# Minibinder design against a FAT domain

The target was a focal adhesion kinase targeting (FAT) domain-containing protein from Euteleostomi.

Target sequence: MLWDDIPEPEFPKKPQNPSQIEGTQKLLNKDLANLISKMRLAQQNSGTSLSSEFQRQMLTASHALAVDAKNLLDAVDQAKLQANLAKPCSE

Starting minibinder sequence: SPFGPFEEMYKMLAKEDVGESKAFLIVIRLAIKELEASDSPNDKRLAKQLKGFEKKLEKQIKEKEAAA

Co-folded model of the target and the binder:
Amino acid sequence: MLWDDIPEPEFPKKPQNPSQIEGTQKLLNKDLANLISKMRLAQQNSGTSLSSEFQRQMLTASHALAVDAKNLLDAVDQAKLQANLAKPCSE
Amino acid sequence: SPFGPFEEMYKMLAKEDVGESKAFLIVIRLAIKELEASDSPNDKRLAKQLKGFEKKLEKQIKEKEAAA
């Protein structure tokens, strides 16, 4: 919902950071798929001796995903700053 | 709950900057969206559990923004 509702900035000529944003999005999608996989394993094994191992893998996956999500937010913020500096003052 | 690791992440995020909590909230919302798009009853059950954690994170963020 929040992810899908974020508008992509349209720059007039040449975007400065489109490859950085695209790269972090691809990494985030990979990390998300990995987290969901670990969540399914943890649920399937909640009553087994493997439960704590899969919960540890979930924690590792969630931490990696949080780091990569922060990097995406930073890249988006950088692109917004660059767009504002390049735009004529209309507000 | 079977999502003990998310409780550990919540405690760790409570000590961090609000930006970390916001980044993790985006993660949780994406995971919920993916799981709800599935027709699997197990995936929908996981999504319901994550919605509970989403609300805890939203409250944590509001508290941090109010304290700042």
């Amino acid at each position: 919902m929040l992810w899908d509702d974020i508008p992509e900035p349209e720059f007039p000529k040449k975007p400065q950071n489109p490859s950085q944003i695209e790269g972090t999005q691809k990494l985030l999608n990979k990390d998300l798929a990995n987290l969901i996989s670990k969540m399914r394993l943890a649920q399937q094994n909640s009553g087994t001796s493997l439960s704590s191992e899969f919960q540890r893998q979930m924690l590792t996956a969630s931490h990696a995903l949080a780091v990569d999500a922060k990097n995406l937010l930073d890249a988006v913020d950088q692109a917004k700053l660059q767009a504002n500096l390049a735009k004529p003052c209309s507000e | 709950s079977p999502f003990g690791p998310f409780e550990e992440m919540y405690k760790m995020l409570a000590k961090e900057d609000v930006g970390e909590s916001k980044a993790f909230l985006i993660v949780i919302r994406l995971a919920i969206k993916e799981l709800e798009a599935s027709d699997s009853p197990n995936d929908k059950r996981l999504a319901k559990q994550l919605k509970g954690f989403e609300k805890k994170l939203e409250k944590q963020i509001k508290e941090k923004e109010a304290a700042a």

All structures and binding outcomes here were computed, not measured.

## Binder helix 1 and the rim near target Leu73

Trial 1 made the binder mutations Pro5Ile, Glu8Ile, Arg29Gln and Leu30Phe. Pro5 had rested on target Gln55, Met58 and Leu59, Glu8 had grazed Leu59, Leu30 had met Leu32, and Arg29 had no regular partner. The modeled complex suggested looser binding than the starting design, which remained the baseline. No reliable pose emerged, so the cause was unclear.

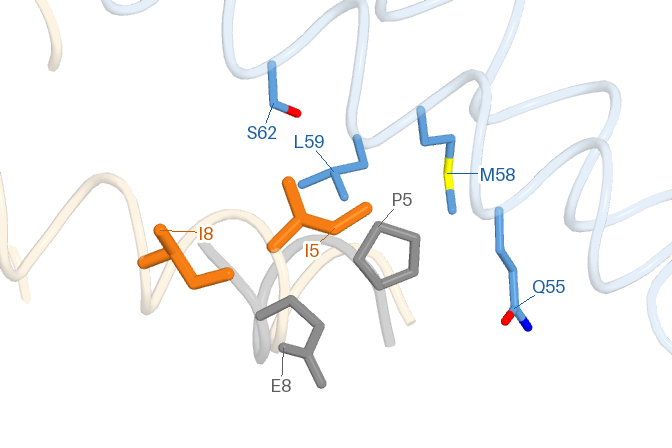
Pro5Ile and Glu8Ile near target Gln55, Met58, Leu59 and Ser62, with old side chains gray, new ones orange and target residues blue. Dashes in these pictures mark polar contacts in a single prediction; the description keeps to bonds found in a majority of the models.

Trial 2 made Lys22Asp in helix 2, where the lysine had only brushed target Leu73. Under this mutation, predicted affinity went down. The binder could not be placed with confidence. Charge reversal or aspartate's poor fit in helices may have mattered more than that faint contact.

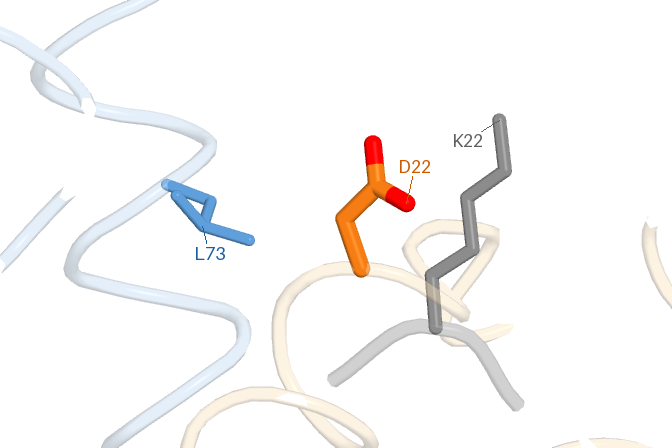
Lys22Asp beside target Leu73.

## The face around target Leu59 and Ser62

Trial 3 combined Leu13His, Val27Glu, Asn42Asp and Arg45Gln. Binder Leu13 had no stable contact, Val27 had leaned on target Leu65, and Asn42 and Arg45 had skimmed target Gln43. Introducing these mutations greatly increased predicted affinity, and all four entered the baseline.

In a shifted pose, His13 lay against target Ser62 and hydrogen-bonded to it. Glu27 reached target Leu28 as well as Leu65, probably through the nonpolar stem of its longer side chain, while Asp42 and Gln45 made no lasting contact. The hydrogen bond and added reach were plausible causes, but no mutation was tested alone.

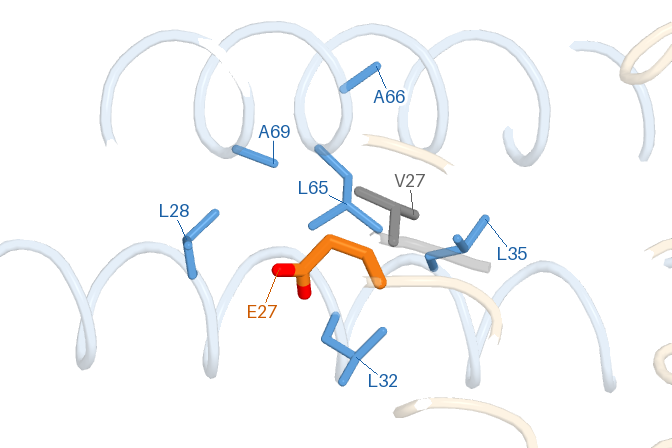
Val27Glu among target Leu28, Leu32, Leu35, Leu65, Ala66 and Ala69.

Trial 4 made Met12Tyr, Phe24Val, Asp43Gln and Leu46Ile. Met12 had covered target Leu59 and His63, and Phe24 target Ser62 and Ala66. In helix 3, Asp43 had formed a salt bridge with target Arg40, while Leu46 had lain against target Met39, Arg40 and Gln43. Modeling suggested much looser binding than the baseline. There was no dependable pose, though a smaller residue at position 24 and the loss of the salt bridge's negative charge could both have contributed.

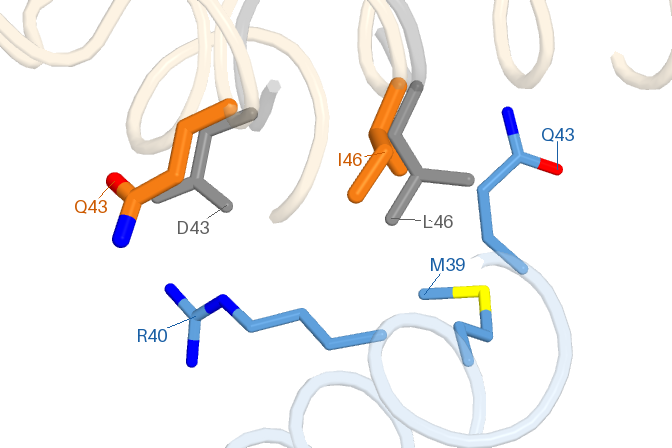
Leu46Ile and Asp43Gln, laid onto the earlier design's pose, near target Met39, Arg40 and Gln43.

Trial 5 tested Met12Glu, replacing the helix 1 methionine that touched target Leu59 and His63. Under this mutation, computed affinity fell sharply. Glu12 found no steady partner, the pose shifted, and binder Met9 lost target Met58 and Ser62. A carboxylate was probably a poor substitute for a greasy chain beside a leucine.

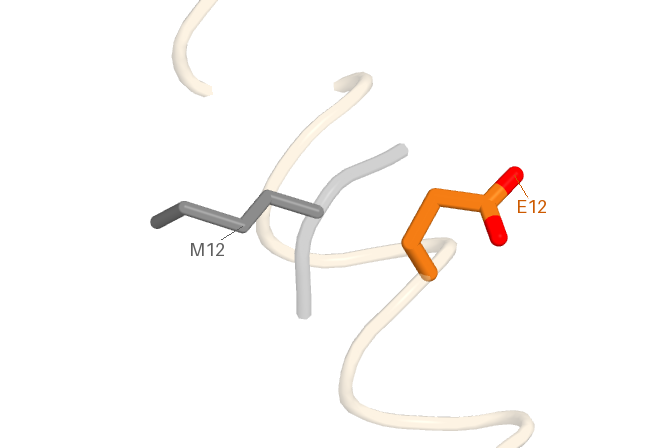
Met12Glu, with the old binder laid onto the new pose and no target residue close enough to draw.

Trial 6 isolated Phe24Val, where the helix 2 ring had spanned target Ser62 and Ala66. Introducing valine greatly decreased predicted affinity. Val24 only just reached Ala66. These small target residues probably left a shallow space that took a large side chain to fill.

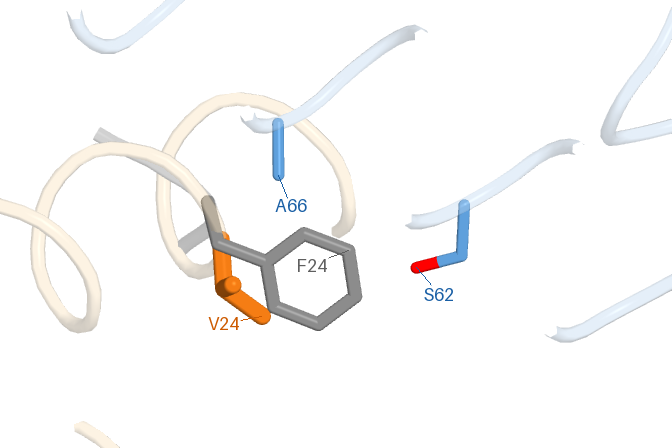
Phe24Val opposite target Ser62 and Ala66.

## Binder helix 2 and target Lys70

Trial 7 made Glu20Lys, where the glutamate had rested against target Lys70. The modeled complex suggested far looser binding than the baseline. Lys20 held no consistent contact and the binder shifted, plausibly because the two lysines repelled each other.

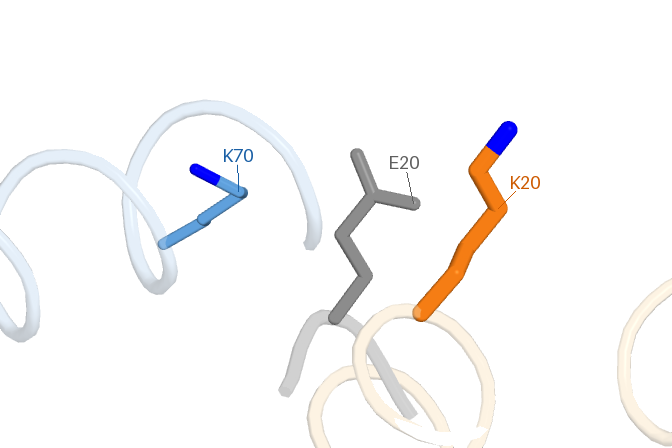
Glu20Lys near target Lys70.

Trial 8 combined Glu20Arg, Glu27Leu, Leu30Thr and Glu34Met along helix 2. Glu20 had touched target Lys70, Glu27 target Leu28 and Leu65, and Glu34 target Ile36, while Leu30 had grazed target Leu32. Under these mutations, predicted affinity dropped steeply.

The binder took a different pose, with Arg20 on target Leu73 and salt-bridged to target Asp74 and Asp77. Leu27 met target Leu28 and Ala69, Thr30 met Leu32, and Met34 met Leu32 and Ala33. The new salt bridges apparently did not make up for leaving the earlier arrangement.

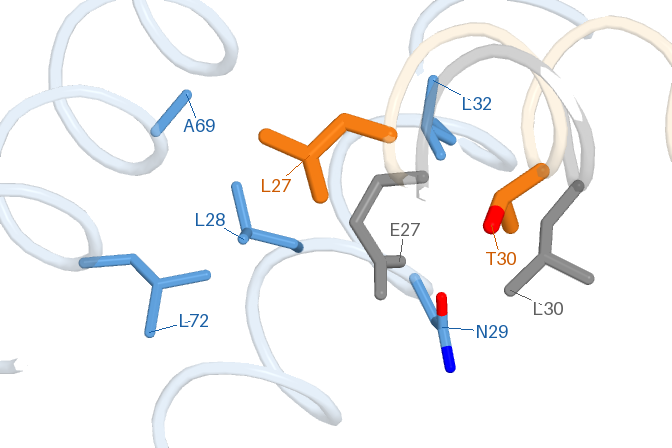
Glu27Leu and Leu30Thr near target Leu28, Asn29, Leu32, Ala69 and Leu72, with the old binder laid onto the new pose.

## The nonpolar surface around target Ile36, Met39 and Met58

Trial 9 made Met9Leu, Met12Leu, Phe24Leu and Leu46Phe. Met9 had sat on target Met58, Leu59 and Ser62, Met12 on Leu59 and His63, Phe24 on Ser62 and Ala66, and Leu46 on Met39, Arg40 and Gln43. Introducing the set greatly reduced expected affinity.

Leu9 added target Met39 and Phe46 added target Ile36, but Leu12 scarcely reached Leu59, and Leu24 touched Leu65 instead of the ring's partners. Losing that ring may have hurt, as in trial 6, even though every replacement was hydrophobic.

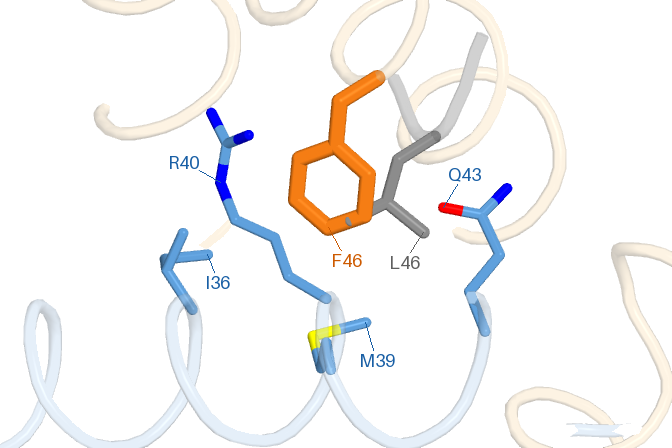
Leu46Phe beside target Ile36, Met39, Arg40 and Gln43.

Trial 10 brought together Pro5Arg, Glu8Lys, Glu20Arg and Glu34Trp. Pro5 had lightly touched target Gln55 and Met58, and the glutamates had met target Leu59, Lys70 and Ile36, respectively. The model pointed to much weaker binding than the baseline.

In a shifted pose, Arg5 made a backbone hydrogen bond with target Gln55, and Trp34 spread over target Trp3, Leu32, Ala33 and Ile36. Lys8 and Arg20 had no steady partners. The added positive charge, particularly at position 20, may have outweighed the new packing.

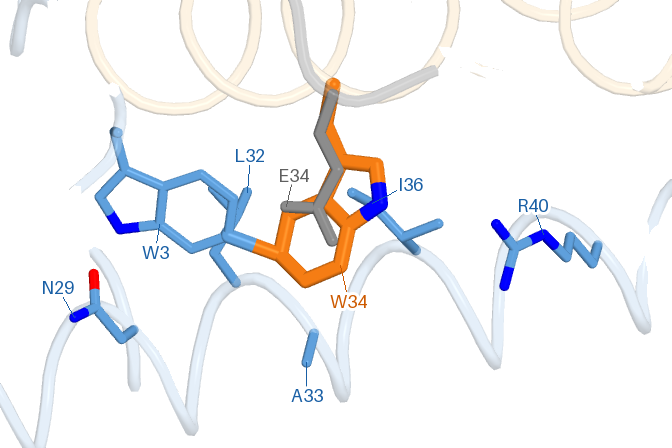
Glu34Trp among target Trp3, Asn29, Leu32, Ala33, Ile36 and Arg40.

Trial 11 changed helix 2 with Phe24Met, Glu27Ile, Glu34Thr and Leu35Gln. Phe24 had covered target Ser62 and Ala66, and Glu27 target Leu28 and Leu65, while binder Glu34 and Leu35 had shared target Ile36. Under these mutations, modeled affinity went far down. No trustworthy pose resulted, leaving the missing ring as one suspect among several.

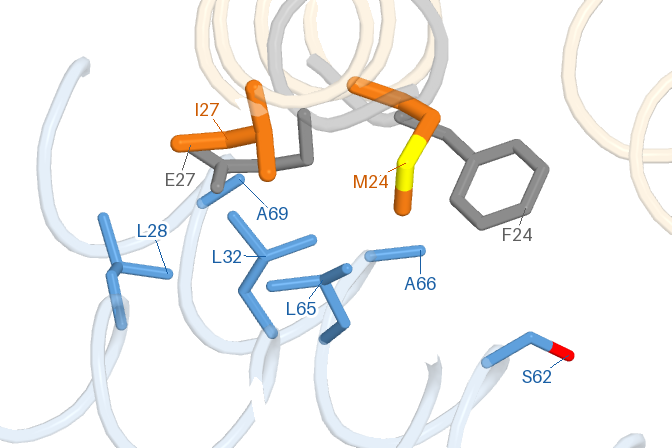
Glu27Ile and Phe24Met near target Leu28, Leu32, Ser62, Leu65, Ala66 and Ala69.

Trial 12 made Phe6Tyr, Glu8Asp, Met12Pro and Glu16Gln. Phe6 had lain on target Met39 and Met58, Glu8 on Leu59, and Met12 on Leu59 and His63, while the binder's loop residue Glu16 had brushed target Ala66. Introducing them sharply decreased predicted affinity. The pose was uncertain, but proline, which lacks a backbone amide hydrogen, could have disrupted helix 1.

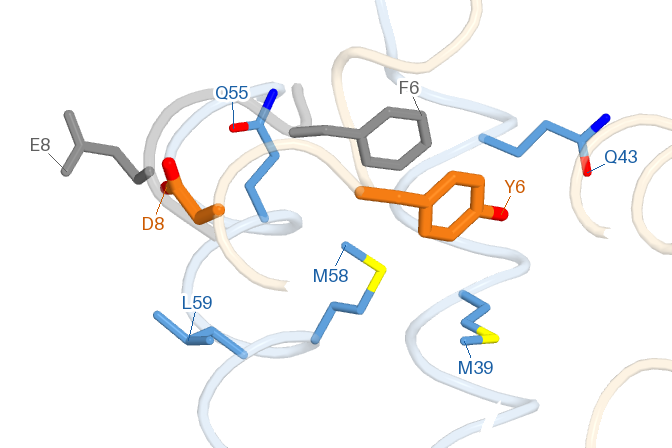
Phe6Tyr and Glu8Asp near target Met39, Gln43, Gln55, Met58 and Leu59.

Trial 13 combined Pro5Thr, Met9Trp, Ile26Tyr and Leu35Gln. Pro5 had skimmed target Gln55 and Met58, and Met9 had sat on target Met58, Leu59 and Ser62. Binder Leu35 had met target Ile36, and Ile26 had no regular contact. Modeling suggested far looser binding than the baseline. Tryptophan may have been too bulky for position 9, but no convincing pose was available to check this.

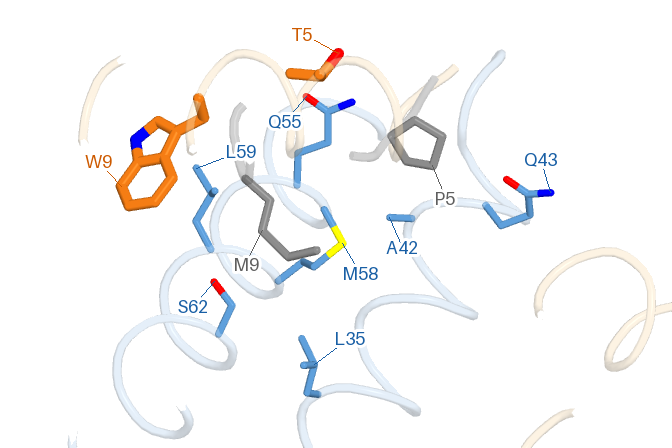
Met9Trp and Pro5Thr, laid onto the earlier design's pose, near target residues including Gln55, Met58, Leu59 and Ser62.

Trial 14 tested Phe6Met, replacing the helix 1 ring on target Met39 and Met58. Under this mutation, predicted affinity declined. Met6 kept Met58 but traded Met39 for target Leu59 and Ser62. A rigid ring probably held Met39 better than a flexible chain could.

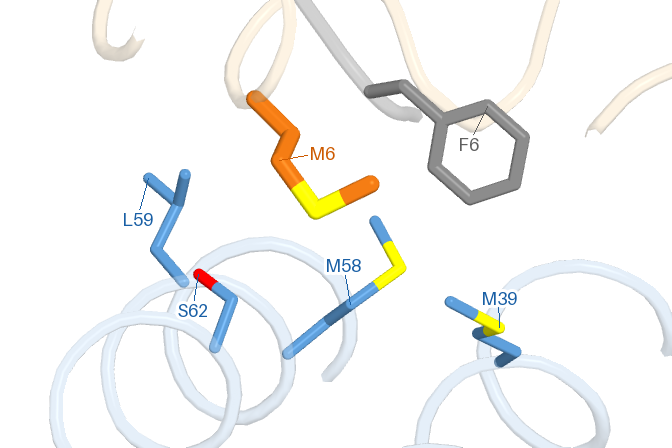
Phe6Met near target Met39, Met58, Leu59 and Ser62, with the old binder laid onto the new pose.

## The interface edges near target Lys70 and Ile36

Trial 15 made Glu20Thr, again changing the residue against target Lys70. Introducing threonine increased predicted affinity, and the mutation joined the baseline. Thr20 kept Lys70 and added target Ala66, while binder Pro5 settled onto target Met58 and Met12 lost target His63. Position 20 evidently needed no negative charge, and a short, neutral side chain may have fitted more closely.

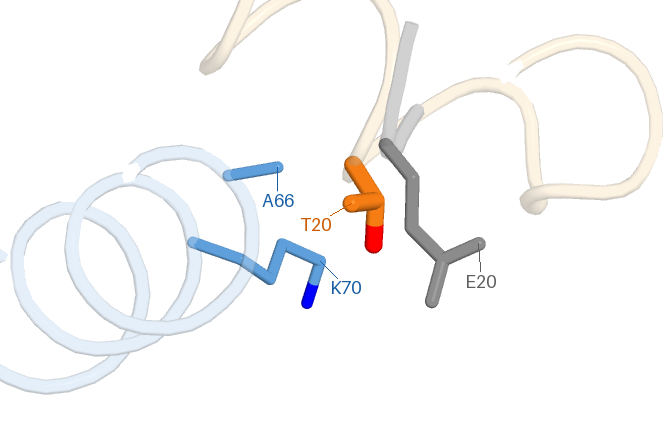
Glu20Thr beside target Ala66 and Lys70.

Trial 16 combined Pro5Leu, Glu16Pro, Ile28Val and Leu35Tyr. Pro5 had rested on target Gln55 and Met58. The others had made only glancing contacts: Glu16 with target His63 and Ala66, Ile28 with target Leu35, and binder Leu35 with target Ile36, Met39 and Arg40. The model indicated much looser binding than the baseline. It gave no reliable pose, though removing one proline and adding another may have disturbed the backbone.

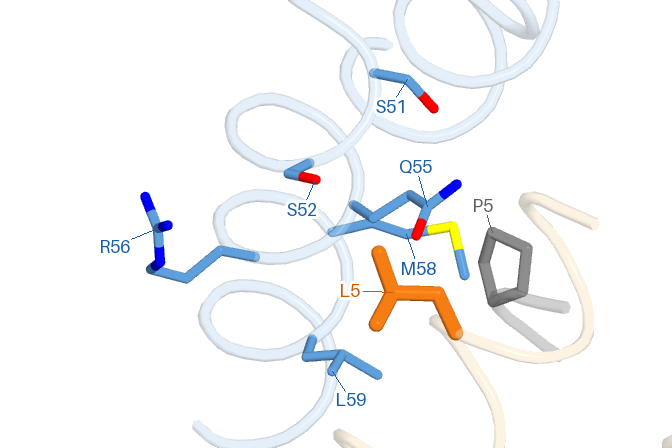
Pro5Leu, laid onto the earlier design's pose, near target residues including Gln55, Arg56, Met58 and Leu59.

Trial 17 made Glu34Lys in helix 2, where the glutamate had leaned on target Ile36. Under this mutation, computed affinity held about steady, and the baseline kept Glu34. Lys34 touched target Leu32 as well as Ile36. The contact probably relied on the carbon stem that both residues offer, whatever the charge.

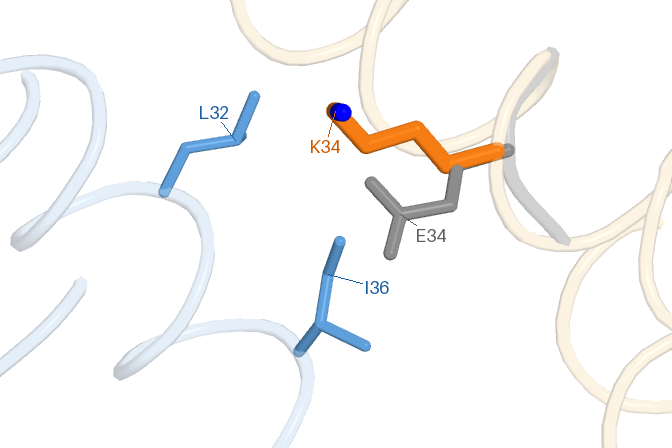
Glu34Lys beside target Leu32 and Ile36.

Trial 18 tested Ala23Leu, where the helix 2 alanine had nestled against target Ala69, Lys70 and Leu73. Introducing leucine decreased predicted affinity. Leu23 lost Lys70, and binder His13 and Phe24 no longer packed against target Ser62. The extra bulk may have wedged the surfaces apart.

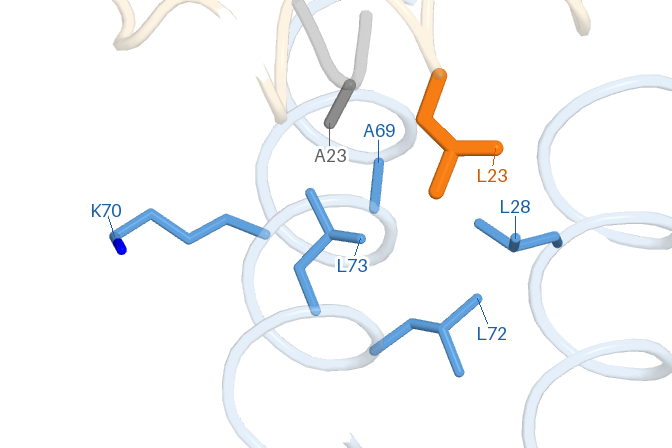
Ala23Leu among target Leu28, Ala69, Lys70, Leu72 and Leu73.

## The whole interface

The best design came from trial 15 and carried Leu13His, Glu20Thr, Val27Glu, Asn42Asp and Arg45Gln. It had a confidently modeled interface and was predicted to bind far more tightly than the start.

Final sequence: SPFGPFEEMYKMHAKEDVGTSKAFLIEIRLAIKELEASDSPDDKQLAKQLKGFEKKLEKQIKEKEAAA

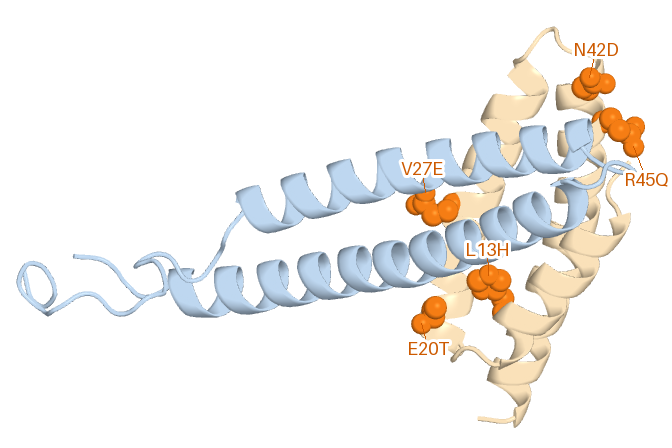
The final complex, with the target pale blue, the binder pale orange and side chains that differ from the start as orange spheres.

The predictions favored large rings at two binder positions: Phe24 over target Ser62, Leu65 and Ala66, and Phe6 on target Met39. They also favored nonpolar Met12 beside target Leu59, and small, neutral Thr20 and Ala23 near target Lys70. Position 34 accepted either glutamate or lysine against target Ile36.

Other favored residues were tested only in groups. These included His13 hydrogen-bonding to target Ser62, long Glu27 across target Leu28 and Leu65, Pro5 and Met9 along the target's Gln55 to Ser62 stretch, acidic Asp43 paired with target Arg40, and Leu46 on target Met39. Binder Leu50 also covered that methionine but was never varied.

The predictions argued against a positive charge at position 20, an acidic residue at 12 or 22, extra bulk at 23, and giving up either ring. New contacts elsewhere did not make up for such changes.